Engineer: The target is a YdhG-like domain-containing protein.

Target sequence: MKPTSVEQFLESGCGRCELGNTPQCKVNSWQDELSELRSIIRSSGLTEEIKWHCPCYTFDGKNILMLSALKSAATVSFFKGALINDPEKLLEKPGENSEHARYLKVTSIDSVKSVSDSLKSFIEQAIKISQSGQKIPTKVVSRDDYPVELLALFERDSDYSAAFGALTPGRQRGYLLHFNGAKQSKTRESRILKCRDKVVAGKGWNER

Starting minibinder: PLTEDDLAALSPEARKVVEDMAEEEYGEDPLEGGDAVMEEFLDRVAAKHPEHSDRVFLVLINFLARQ

Analyst: Every structure and outcome here reflects a computed view of the interface, not a lab measurement.

Engineer: What is your verdict on the binder mutation L60Y: a help, a hindrance, or neither?

Analyst: Neither, by prediction, so the baseline stays. In binder helix 4, leucine rests against target W52, while tyrosine touches and hydrogen-bonds to target R16 instead. The exchange seems roughly even.

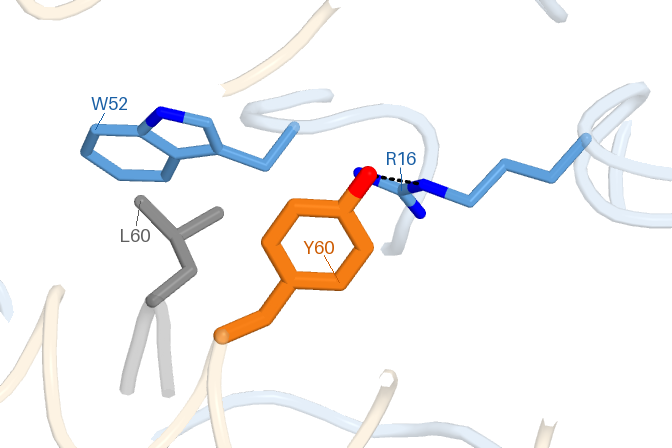
L60Y beside target R16 and W52, with the old side chain gray, the new one orange and target residues blue. Each close-up shows one of several predicted models, with close polar atoms joined by dashes; only those that persist from model to model count as bonds in the text.

Engineer: Is A65Q worth synthesizing for tighter binding?

Analyst: No, it is predicted to bind worse. This helix 4 alanine nestles against target F79, H100 and A101. With glutamine the binder cannot be placed reliably, perhaps because the longer, polar side chain does not fit.

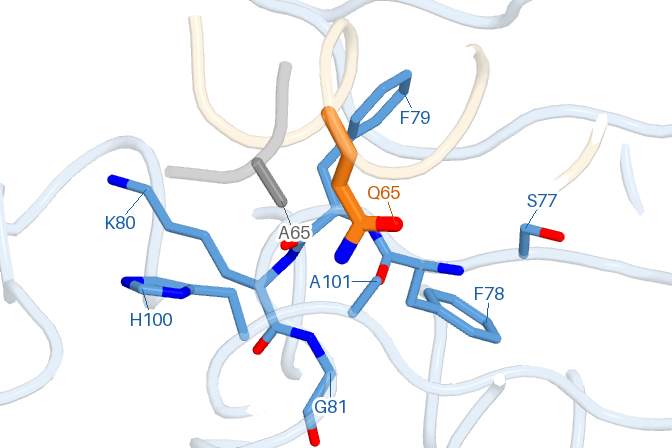
A65Q laid onto the baseline pose, near target F79, H100 and A101.

Engineer: Is binding lower or higher after D20V?

Analyst: Essentially the same in the prediction, so we keep aspartate. Valine gives up a salt bridge from helix 2 to target R208. The pose shifts, and new contacts, including binder L42 against target R16, may compensate.

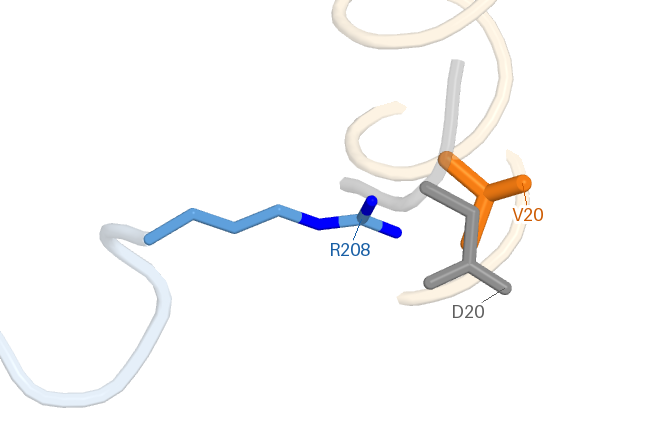
D20V with target R208.

Engineer: Does L64F help or hinder?

Analyst: It is a predicted hindrance. The helix 4 leucine lies against target W52 and F79, and phenylalanine leaves the binding pose uncertain. Both are hydrophobic, so the ring's bulk or rigidity is the likelier problem.

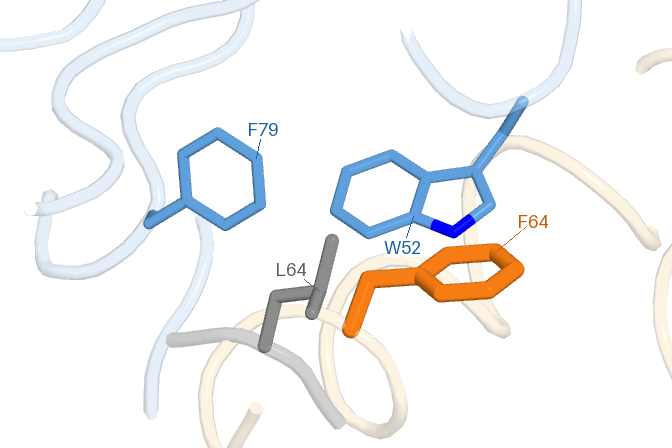
L64F with target W52 and F79.

Engineer: Would the E28D candidate be worth making?

Analyst: Probably not; computed binding looks unchanged. Neither acid holds a lasting target contact from this binder loop. The pose moves, trading some hydrogen bonds and packing for others with no evident net benefit.

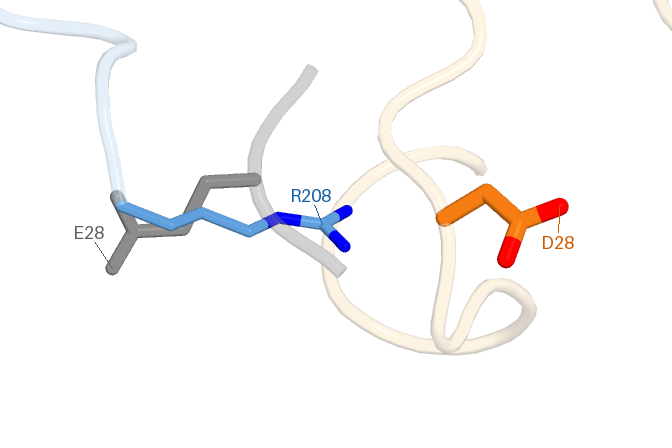
E28D with target R208, the baseline binder laid onto the candidate's pose.

Engineer: Which way does binding move with D54W?

Analyst: Lower, as modelled. This helix 4 aspartate forms a salt bridge with target K26, touches target L70 and hydrogen-bonds to the backbone of target K71. Tryptophan yields no dependable pose, plausibly because it removes the charge and adds bulk.

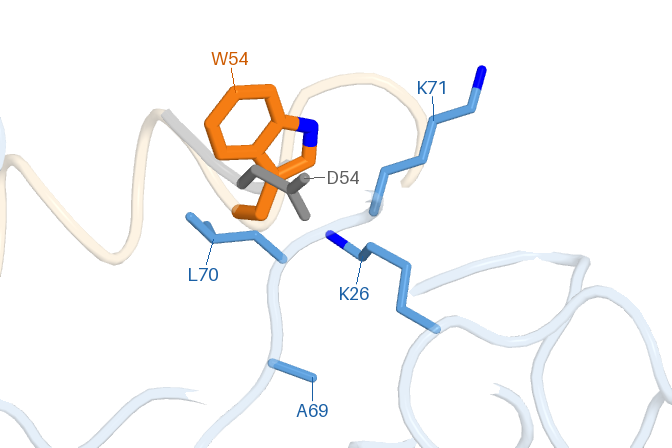
D54W with target K26, L70 and K71.

Engineer: What is your verdict on N62V?

Analyst: An expected hindrance. Asparagine, also in helix 4, hydrogen-bonds to target S98. Valine's side chain cannot do that, which may be why this candidate has no well-defined placement.

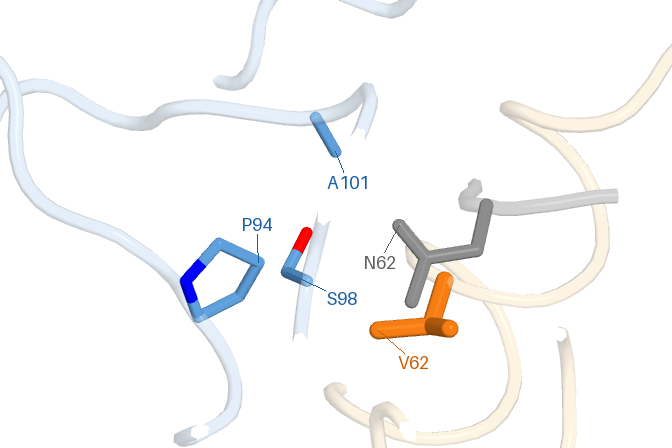
N62V with target P94, S98 and A101.

Engineer: If I want tighter binding, should I make F57H?

Analyst: Likely yes; predicted binding improves, and this becomes the baseline. Phenylalanine in helix 4 contacts target C54, M66 and S68. Histidine sits against target S68 and L70 and hydrogen-bonds to that serine, suggesting that a polar ring suits this spot. Elsewhere, binder S53 gains a hydrogen bond to target K26, and binder D43 settles against target R16.

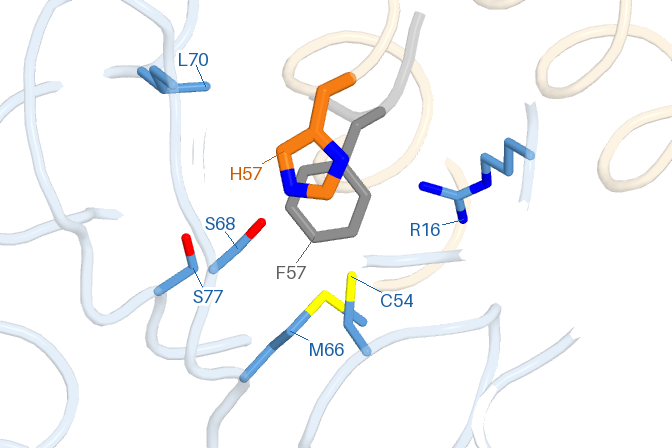
F57H with target C54, M66, S68 and L70.

Engineer: On that baseline, is binding lower or higher after D54Y?

Analyst: Far lower, by prediction. Aspartate still pairs with target K26 and bonds to the backbone of target K71, whereas tyrosine gives no trustworthy pose. As with tryptophan, a large neutral ring appears to be a poor substitute for the small acid.

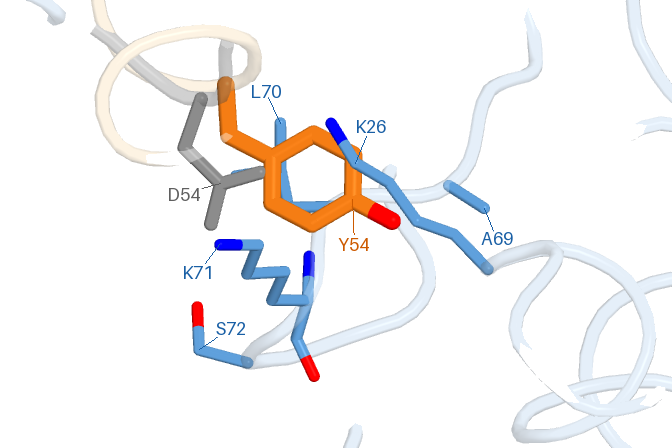
D54Y laid onto the baseline pose, near target K26, L70 and K71.

Engineer: Is I61M a help, a hindrance, or neither?

Analyst: A hindrance to modelled binding. Both side chains reach target M66 and S77 from helix 4, but the neighbors suffer. Binder S53 loses its bond to target K26, and binder H57 and L64 lose packing against target S68 and F79, respectively. Branched isoleucine may seat the helix better than flexible methionine.

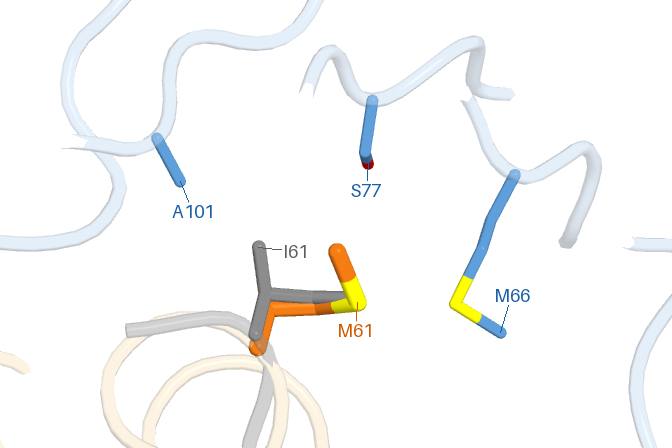
I61M with target M66, S77 and A101.

Engineer: Does E51F merit synthesis?

Analyst: No, it is expected to bind far worse. This helix 4 glutamate only grazes target K71, yet phenylalanine leaves the pose unresolved. Negative charge near that lysine might matter, but the contacts do not explain so large a drop.

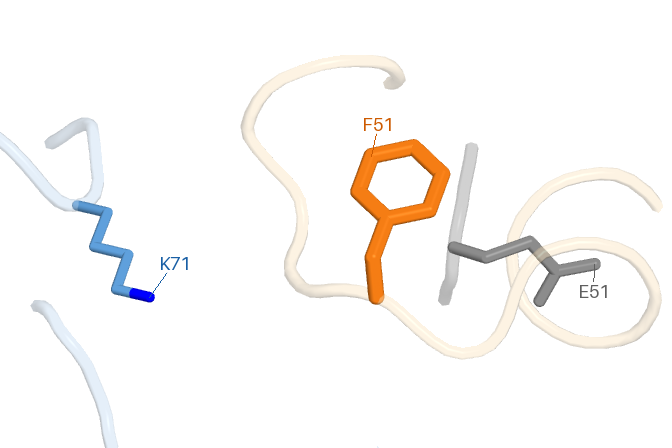
E51F with target K71.

Engineer: Does D29S lower or raise binding?

Analyst: It raises predicted binding and joins the baseline. The aspartate in this binder loop presses against target E207, putting like charges together. Serine keeps the contact without the charge, presumably relieving repulsion.

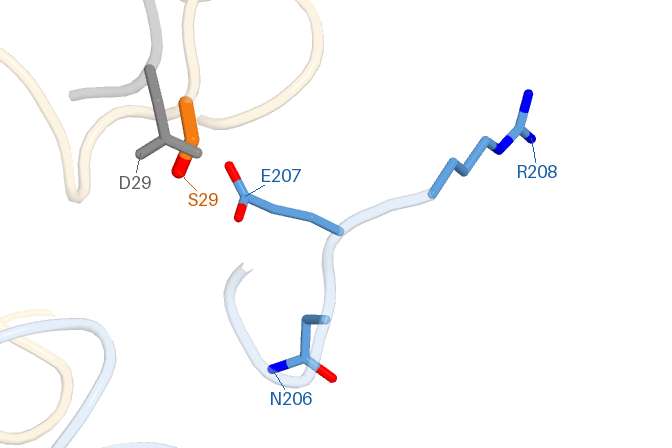
D29S with target N206, E207 and R208.

Engineer: How do you judge D43L: help, hindrance, or neither?

Analyst: A predicted help, and we carry it forward. In helix 3, aspartate's salt bridge to target R16 gives way to leucine packing against target W52 and H53. Covering those rings may be worth more than the charge pair. Binder E39 and R55 also gain hydrogen bonds to target W52 and the target P94 backbone, respectively, although binder H57 loses its bond to target S68.

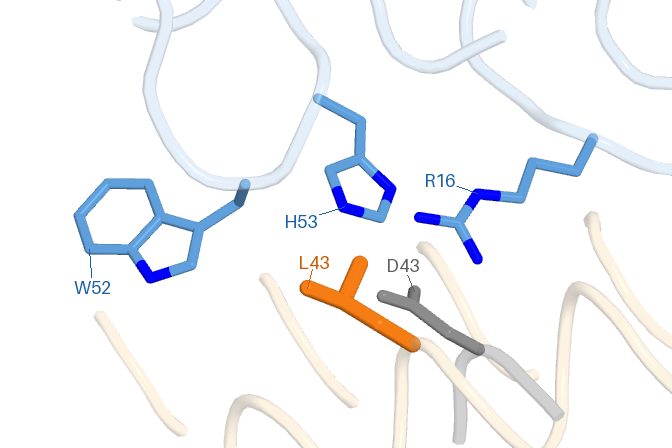
D43L with target R16, W52 and H53.

Engineer: Is L43N, at the same position, worth making?

Analyst: No, computed binding is worse, so leucine stays. Asparagine leaves target W52 and H53 to hydrogen-bond with target R16. Both polar residues tried here engage that arginine and trail leucine, which supports a preference for hydrophobic packing.

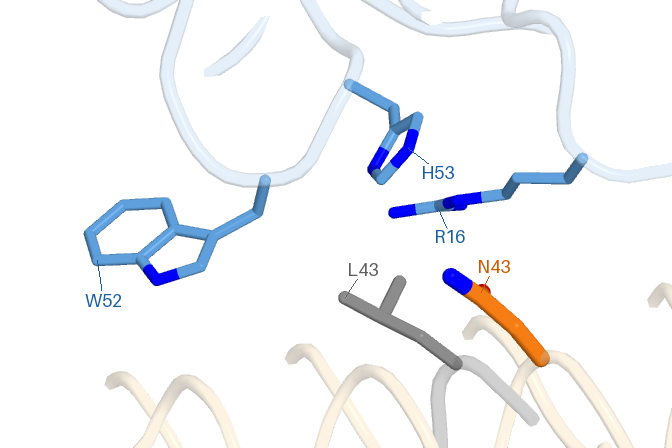
L43N with target R16, W52 and H53.

Engineer: Is binding lower or higher with E4D, E39P and A46M together?

Analyst: Higher, as predicted, and all three enter the baseline. In helix 1, glutamate touches target G174. The shorter aspartate also meets target G204, W205 and N206, hydrogen-bonding to the backbones of the last two and to the asparagine's side chain.

In helix 3, proline gives up glutamate's hydrogen bond to target W52 and only brushes it, while methionine reaches target R16 where alanine had no stable contact. Binder L7 and E19 also gain contacts along target N206 to R208. Because the mutations arrive together, none can take the credit alone.

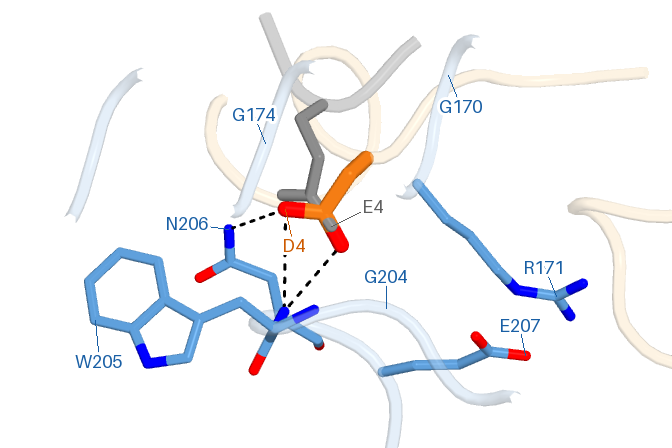
E4D with target G174, G204, W205 and N206.

Engineer: Would L7R help or hinder?

Analyst: It hinders modelled binding, so we keep leucine. Both residues lie against target N206 and E207 from helix 1, and arginine adds a hydrogen bond to the former's backbone. However, binder D4 loses its bond to the target N206 side chain, binder E19 loses its bond to the target R208 backbone, and binder D5 approaches the like-charged target E99. Those costs seem to outweigh the gain.

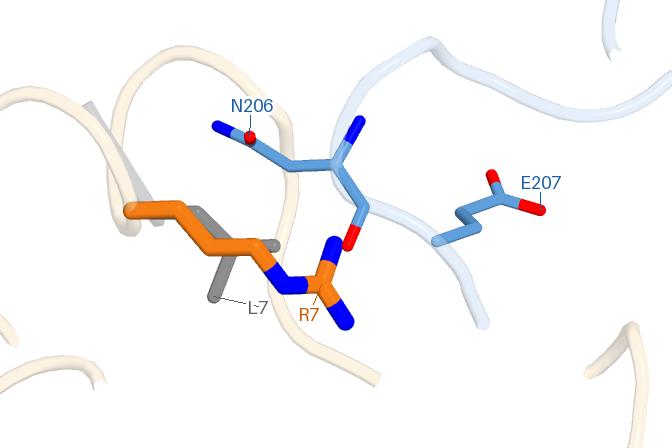
L7R with target N206 and E207.

Engineer: Which candidate ranks best overall?

Analyst: The one carrying E4D, D29S, E39P, D43L, A46M and F57H. It is predicted to bind far better than the start, with a confidently modelled interface.

Its sequence: PLTDDDLAALSPEARKVVEDMAEEEYGESPLEGGDAVMPEFLLRVMAKHPEHSDRVHLVLINFLARQ

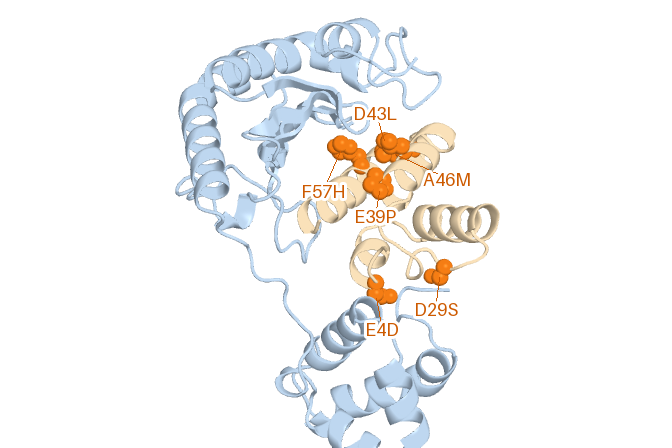
The whole final complex, with the target pale blue, the binder pale orange and side chains that differ from the start as orange spheres.

Engineer: What does this target want from a binder?

Analyst: The predictions favor a closely fitted helix 4. That means a small acid at binder position 54 for target K26 and K71, hydrophobic L58, I61 and L64 against the target's strands and nearby loops, a hydrogen-bonding N62 for target S98, and a tiny A65. Histidine is preferred over phenylalanine at binder 57, though its partner varies and is target R16 in the final complex.

Beyond that helix, they favor leucine at binder 43 against target W52 and H53, an uncharged serine at 29 beside target E207, and leucine over arginine at 7. Binder D4, P39 and M46 are supported only as a set.

They disfavor aromatic replacements at binder 51, 54 and 64, methionine at 61, valine at 62, glutamine at 65, and aspartate or asparagine at 43.